# Shaping a minibinder against a clostridial HNH protein

The target was an HNH domain-containing protein from Clostridium, possibly just one domain of the full protein.

Target sequence: MKKCRVCGRSSGVELHHIVKRSQCRAMIKAPINHIYLCSDCHRGTKGVHGREGHALDIQLKLALQKELFKLFNKEYYHKDEIEQLLRIDRKDVDMLVKTLRWQQEGYEKIDIIRMCMGGILYSK

The binder was a 90-residue miniprotein.

Starting sequence: MKKVIKALYALQRAIQRVKNSVINIKGKIKNIKSILKGGVKSKDARQELREDLITLGQDMKQHAIDIIQVKESYEELKKEIKKYKAENGQ

Co-folded model of the target and the binder:
């Protein structure tokens, strides 16, 4: 049963991409980037898309970033490992890491997580 | 030697991060221009514009951090080179 991540209401919930589709196309299909929000928490004045929603938006992004650091607990990852951990296809992995430096051990976790977050590491 | 090489790779990654934050800033500006060209006629367009302006500010802050990280990575590389020379009689 789908429940609003913020208030727990189960009626009228909509899918929300924590990192916007325009911020990171590679994360559109990533399940870790998906939550459900009721209409108030999604589009109301203090909802994530509302005029006063910046605080909620940052809170959700910080939570996602924290989960990504738990998920990526090694220092380096190859593309197939990224594909498996994020549950996205190879096309999306290629897009995610296209502008990253690669080395023999793979891609550094900090660079991967930052790309997942749209190129920004969020703080407080 | 191993520590010097690791510091060099860290500097290379820091430089790439600066390049990537510039790409982000340019991409956000392009999207904002596209919204403005469309006339900002709907609630969805106004919402997207607001969110993109906020995100642009965040991209600019990240870019400043990335520049600082290049400087810090360069200083660390210099430090490791000096340590290597001292340990190897140079």
């Amino acid at each position: 049963m789908k429940k609003c991540r913020v208030c727990g209401r189960s009626s009228g919930v909509e899918l929300h991409h924590i990192v916007k589709r325009s911020q990171c196309r590679a994360m559109i299909k990533a399940p870790i980037n998906h939550i459900y929000l009721c209409s108030d928490c999604h589009r109301g004045t203090k909802g994530v898309h509302g005029r006063e929603g910046h605080a909620l938006d940052i809170q959700l992004k910080l939570a996602l970033q924290k989960e990504l650091f738990k998920l990526f607990n090694k220092e380096y990852y190859h593309k197939d490992e990224i594909e498996q951990l994020l549950r996205i296809d190879r096309k999306d992995v290629d897009m995610l890491v296209k502008t990253l430096r690669w080395q023999q051990e793979g891609y550094e976790k900090i660079d991967i997580i930052r790309m997942c977050m749209g190129g920004i590491l969020y703080s407080k | 030697m191993k520590k010097v090489i690791k510091a060099l790779y860290a500097l290379q990654r820091a430089i790439q991060r600066v390049k990537n934050s510039v790409i982000n800033i340019k991409g956000k500006i392009k999207n904002i221009k596209s919204i403005l060209k469309g006339g900002v006629k709907s609630k969805d367009a106004r919402q997207e514009l607001r969110e993109d302006l906020i995100t642009l500010g965040q991209d600019m802050k990240q870019h400043a951090i990335d520049i600082i990280q290049v400087k810090e990575s360069y200083e660390e590389l210099k430090k490791e080179i000096k340590k290597y020379k001292a340990e190897n009689g140079q």

The target's site was made largely of loops. Binder helix 1 lay along the target's Thr99 to Gly118, while helix 2 reached its Lys20, His49, His54, Arg114 and Ile120.

All structures and changes in binding were computed, not measured. Each round applied one or more swaps to the parent sequence, meaning the best design up to that point.

## Round 1: N20D

In the N20D variant, the predicted interaction was greatly weakened. Asn20, on binder helix 1, had hydrogen-bonded to the target's Thr99, including its backbone. Aspartate has a similar shape but adds charge and lacks the amide donor. The variant had no reliable pose, so the cause remained uncertain.

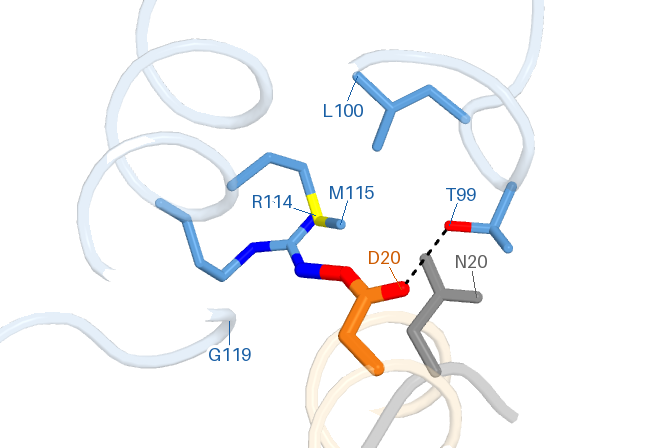
N20D near target Thr99, Arg114 and Met115, with the old side chain gray, the new one orange and target residues blue. Here and below, any dashes link polar atoms that lie close in one sampled model; some don't hold up in repeat predictions, and the text doesn't count them.

## Round 2: N24F + D59H + Y74R

Predicted binding after N24F + D59H + Y74R was stronger. On binder helix 1, Asn24 had hydrogen-bonded to the backbone of target Gly118; Phe24 instead rested against Met115, Gly118 and Gly119. Glycines leave backbone exposed, which can suit a flat ring. On helix 2, His59 settled against target Ile120, which Asp59 had only grazed, while position 74 made no lasting contact either way.

The added packing plausibly outweighed small losses at binder Gln16 and Arg50, though no swap could be credited alone. This variant became the parent sequence.

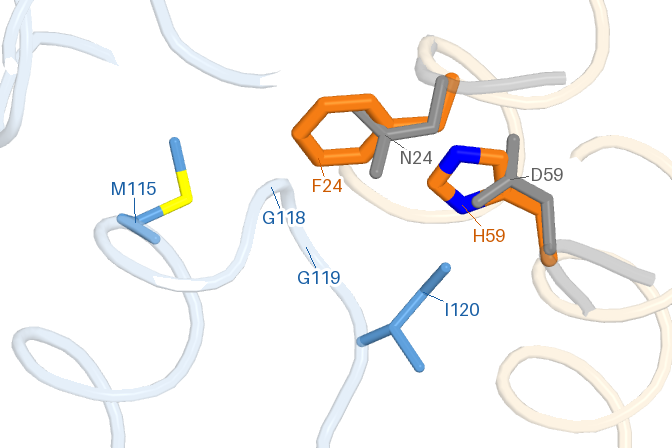
N24F and D59H beside target Met115, Gly118, Gly119 and Ile120.

## Round 3: Y9R + R13L + D66G

With Y9R + R13L + D66G, the computed outcome was a steep decline, and no dependable pose emerged. Binder Arg13 had formed a salt bridge with target Glu108 and a hydrogen bond to Gln103, and Asp66 had paired with target Arg114. Leucine and glycine can supply none of these, which may explain the result. Binder Tyr9 had only brushed Gln103.

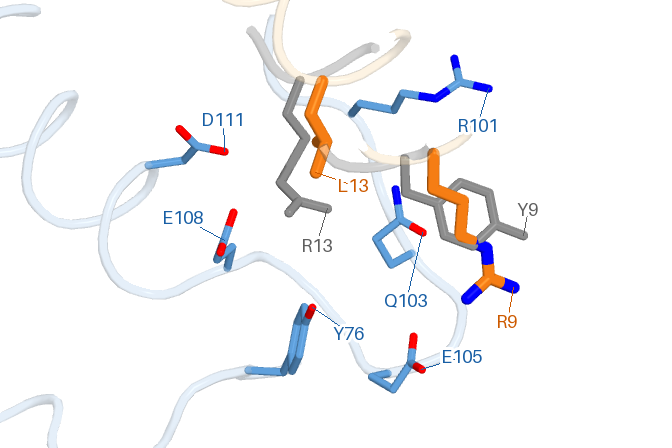
R13L and Y9R near target Arg101, Gln103 and Glu108.

## Round 4: R50Q

R50Q likely made the binder looser than the parent sequence. Arg50, on helix 2, had lightly touched the target loop from His49 to Arg51, and the shorter glutamine kept no steady contact. Binder Gln12 also lost its packing against target Arg101. Even a marginal contact seemed to benefit from arginine's reach.

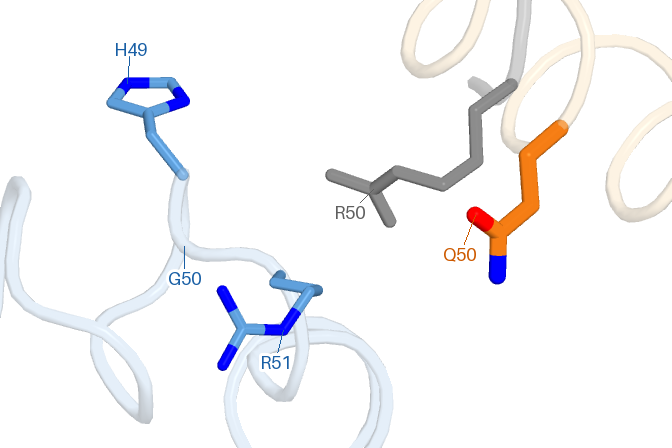
R50Q beside target His49, Gly50 and Arg51.

## Round 5: R13T + R50T + E51K

For R13T + R50T + E51K, the predicted verdict was strongly unfavorable, with no trustworthy pose. Threonine at binder position 13 could not reproduce the salt bridge to target Glu108, and position 50 was shortened too. Binder Glu51 had paired with target Lys20, so lysine probably replaced attraction with repulsion. The individual costs could not be separated.

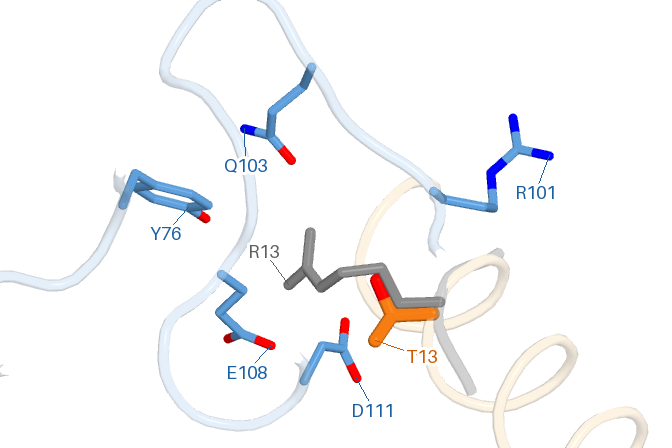
R13T, laid onto the earlier design's pose, near target Gln103 and Glu108.

## Round 6: H59W

The H59W binder fell far below the parent sequence in predicted binding. Tryptophan kept histidine's contact with target Ile120 and added Gly119. However, binder Asn20 lost a hydrogen bond to target Thr99, and Phe24 came away from Gly118. The larger ring on helix 2 may have crowded helix 1 out of position.

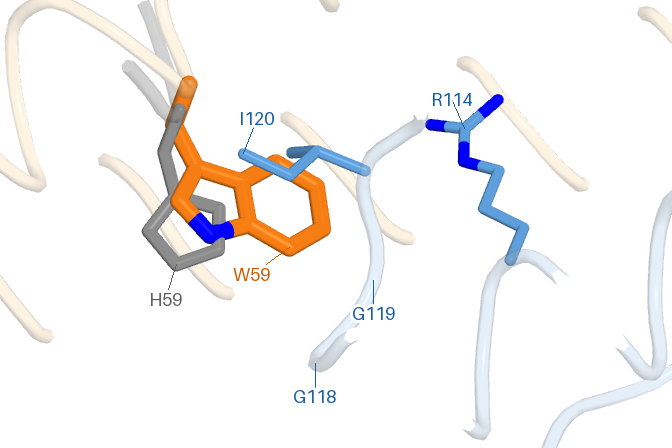
H59W beside target Gly118, Gly119 and Ile120.

## Round 7: N20T + Q47L + D66E

In the N20T + Q47L + D66E variant, the modelled interaction was much weaker. Binder Thr20 kept a hydrogen bond to target Thr99 and touched Arg114 and Met115, but lost the bond to Thr99's backbone. Leu47 gave up glutamine's hydrogen bond to the backbone of target His49, while Glu66 preserved the salt bridge with Arg114.

Packing along binder helix 1 also shifted, with both gains and losses. The missing hydrogen bonds may have mattered, but no single cause stood out.

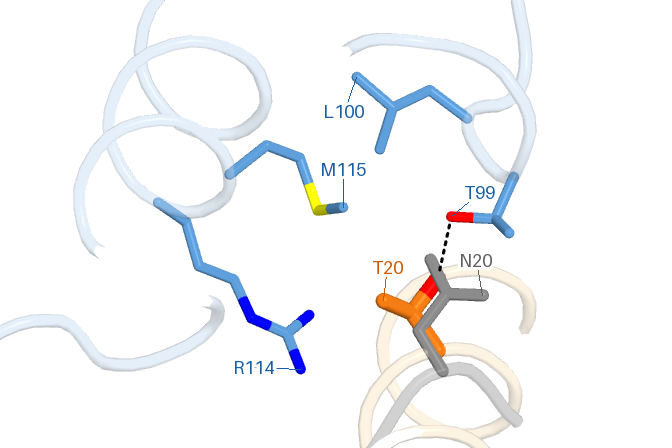
N20T near target Thr99, Arg114 and Met115.

## Round 8: N20Q + F24I + D66E

Predicted binding after N20Q + F24I + D66E was far weaker, and the complex could not be modelled with confidence. Each swap kept its chemical class but changed shape. The binder side chains facing target Thr99 and Arg114 grew longer, and a branched side chain replaced the ring over Met115. Geometry therefore seemed to matter as well as chemistry.

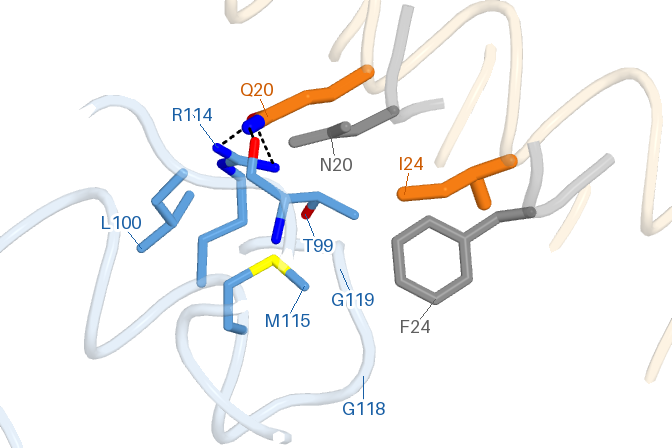
N20Q and F24I near target Thr99, Met115, Gly118 and Gly119.

## Round 9: S21P

S21P brought a sharp decline in predicted binding and left no credible pose. Binder Ser21 had scarcely met target Arg114, so little direct contact was at stake. Proline lacks a backbone amide hydrogen and probably distorted helix 1 between the contacting residues Asn20 and Phe24.

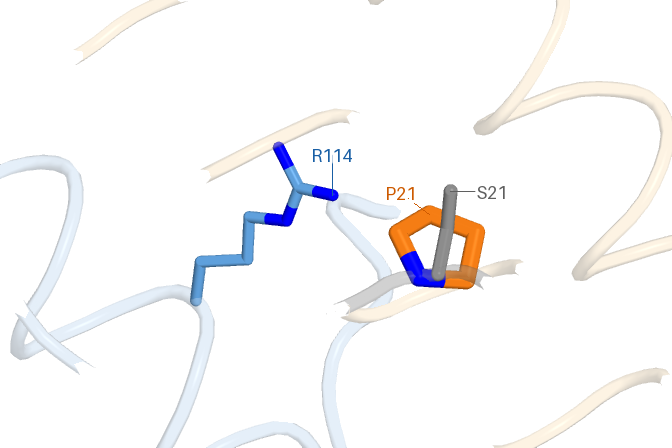
S21P near target Arg114.

## Round 10: Q62R

Q62R likely made the binder much looser, and its placement became uncertain. Gln62, on helix 2, had lain against target Arg114 and hydrogen-bonded to the backbone of Leu121. Arginine would put a longer, positive side chain beside Arg114, plausibly repelling it and disrupting that bond.

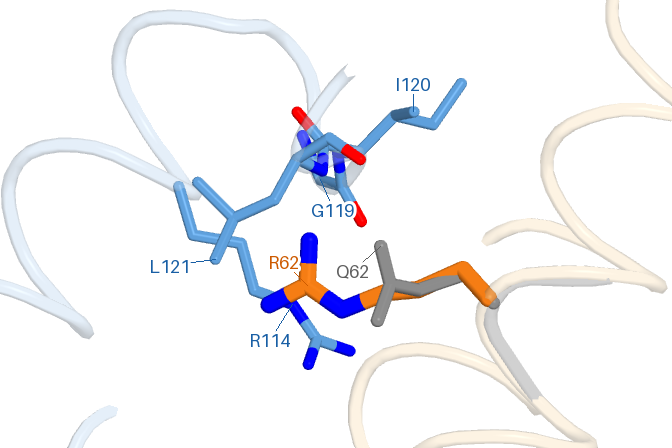
Q62R, laid onto the earlier design's pose, near target Arg114, Ile120 and Leu121.

## Round 11: N20D

For N20D on the current parent sequence, the predicted verdict was favorable. Binder Asp20 kept a hydrogen bond to target Thr99, though not the one to its backbone. Elsewhere, binder Arg13 gained packing against target Arg101, Gln16 against Thr99, and Arg50 regained its bond to the His49 backbone. Binder Arg17 also no longer held its charge close to target Arg114.

The same swap had fared very poorly in round 1, so its effect depended on the round 2 swaps, which perhaps steadied the pose enough to accommodate aspartate. This variant became the parent sequence.

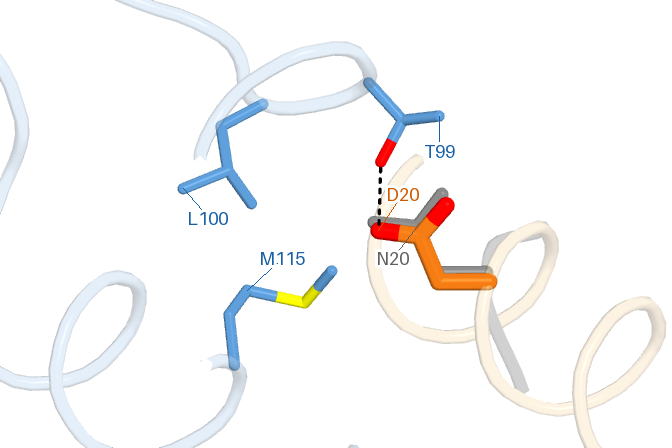
N20D beside target Thr99, Leu100 and Met115.

## Round 12: Y9L + E51K + T55I

The Y9L + E51K + T55I binder was predicted to underperform the parent sequence by a wide margin. Binder positions 9 and 55 remained peripheral. Lys51 gained a hydrogen bond to the backbone of target Val48 but lost glutamate's links to Lys20 and His49, and binder Gln47 and Arg50 shed contacts with the His49 loop. As in round 5, charge reversal was a plausible contributor, though it was never tested alone.

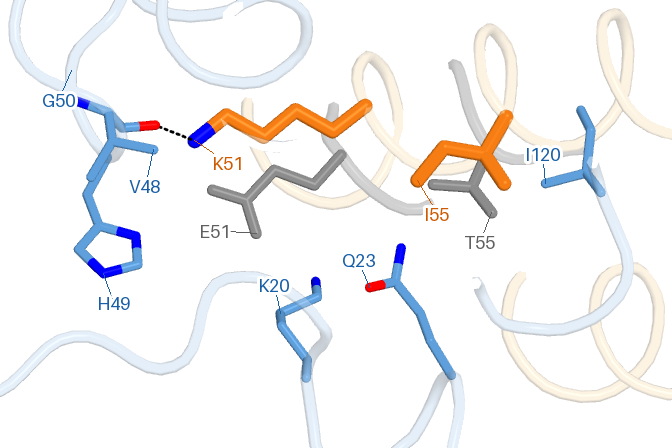
E51K and T55I near target Lys20, Gln23, Val48 and His49.

## Round 13: F24Q + I54Y + D66N

In the F24Q + I54Y + D66N variant, the computed interaction was severely weakened. Binder Tyr54 extended isoleucine's contact with target His54 to Ile58 and Tyr122. However, Gln24 left the Met115 patch, neutral Asn66 lost the salt bridge to Arg114, and binder Gln12 and Arg13 let go of target Arg101. These losses apparently outweighed any benefit from tyrosine.

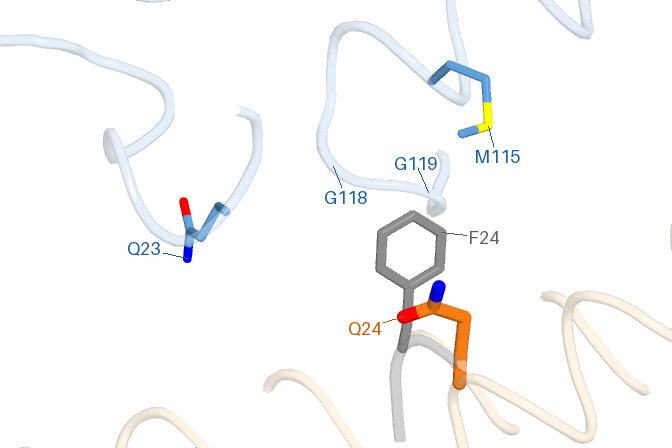
F24Q near target Met115, Gly118 and Gly119.

## Round 14: F24D

Predicted binding after F24D was much weaker, without a convincing pose. This single swap showed that binder position 24 mattered. A small, charged aspartate probably could not cover target Met115, Gly118 and Gly119 as the ring had, and would be costly to bury there.

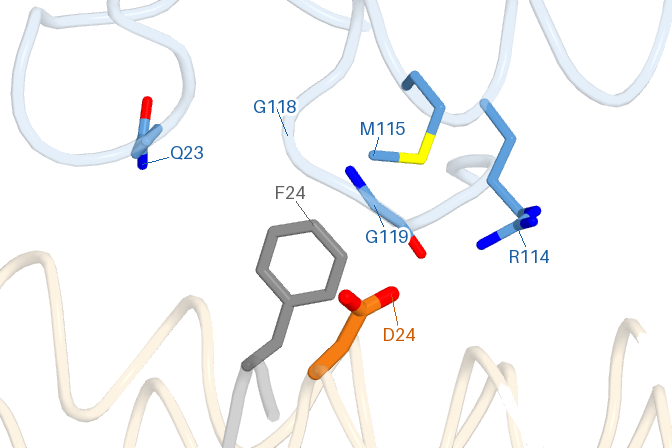
F24D beside target Met115, Gly118 and Gly119.

## Round 15: D66F

The modelled outcome of D66F was a large decline. Binder Phe66 leaned on target Arg114 in place of aspartate's salt bridge. Binder Asp20 now paired with that arginine, but Arg17 lost its packing and backbone hydrogen bond to it, and their like charges drew close. A negative charge at position 66 may have helped hold Arg114 in a favorable arrangement.

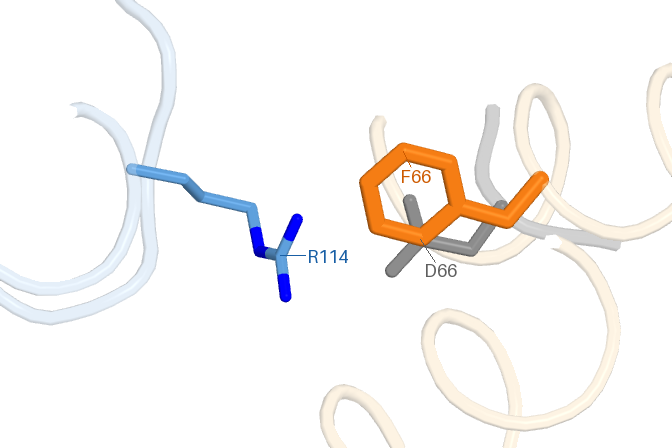
D66F beside target Arg114.

## Round 16: R50Y

R50Y likely loosened binding relative to the parent sequence. Binder Arg50 had hydrogen-bonded to the backbone of target His49 and lain against Arg51, whereas tyrosine merely skimmed His54. Binder Gln47 also lost its packing against His49. As in round 4, this loop seemed to prefer a long, flexible donor.

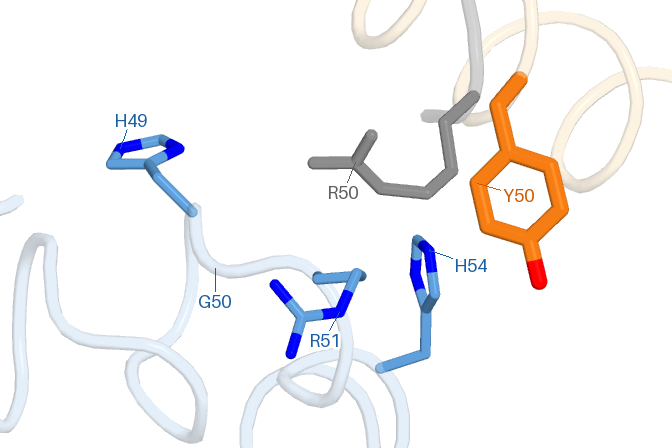
R50Y near target His49, Arg51 and His54.

## What the target wanted from a binder

The best design came from round 11 and carried N20D + N24F + D59H + Y74R. It had a confidently modelled interface and far better predicted binding than the start.

Final sequence: MKKVIKALYALQRAIQRVKDSVIFIKGKIKNIKSILKGGVKSKDARQELREDLITLGQHMKQHAIDIIQVKESREELKKEIKKYKAENGQ

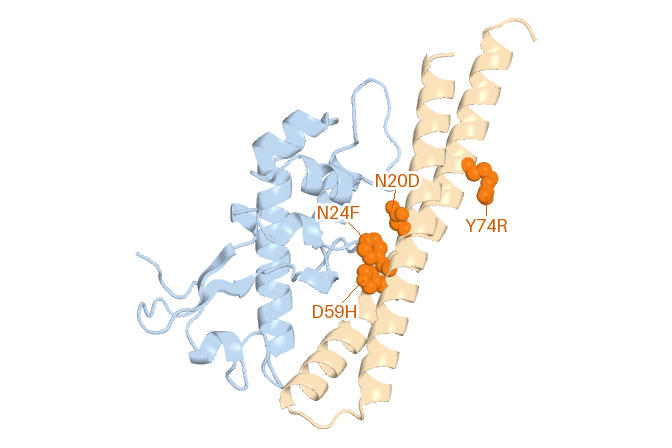
The final complex, with the target pale blue, the binder pale orange and side chains that differ from the start as orange spheres.

On binder helix 1, the predictions favored a flat, nonpolar ring at 24 over target Met115, Gly118 and Gly119. Position 20 suited a short hydrogen-bonding partner for Thr99, with aspartate preferred only after the round 2 swaps. The best design also kept Arg13 and Arg17 against the target's acidic Glu108 and Asp111, and Gln12 and Gln16 beside Arg101, though none was varied alone.

On helix 2, the predictions favored Glu51 and Asp66 opposite target Lys20 and Arg114, Arg50 at the His49 loop, a modest ring at 59 against Ile120, and neutral Gln62 at the Leu121 backbone. Binder Gln47 and Ile54 completed the interface at target His49 and His54.

The predictions disfavored proline within helix 1, aspartate at 24, tryptophan at 59, positive charge facing the target's Lys20 or Arg114, and trading established salt bridges or hydrogen bonds for extra bulk.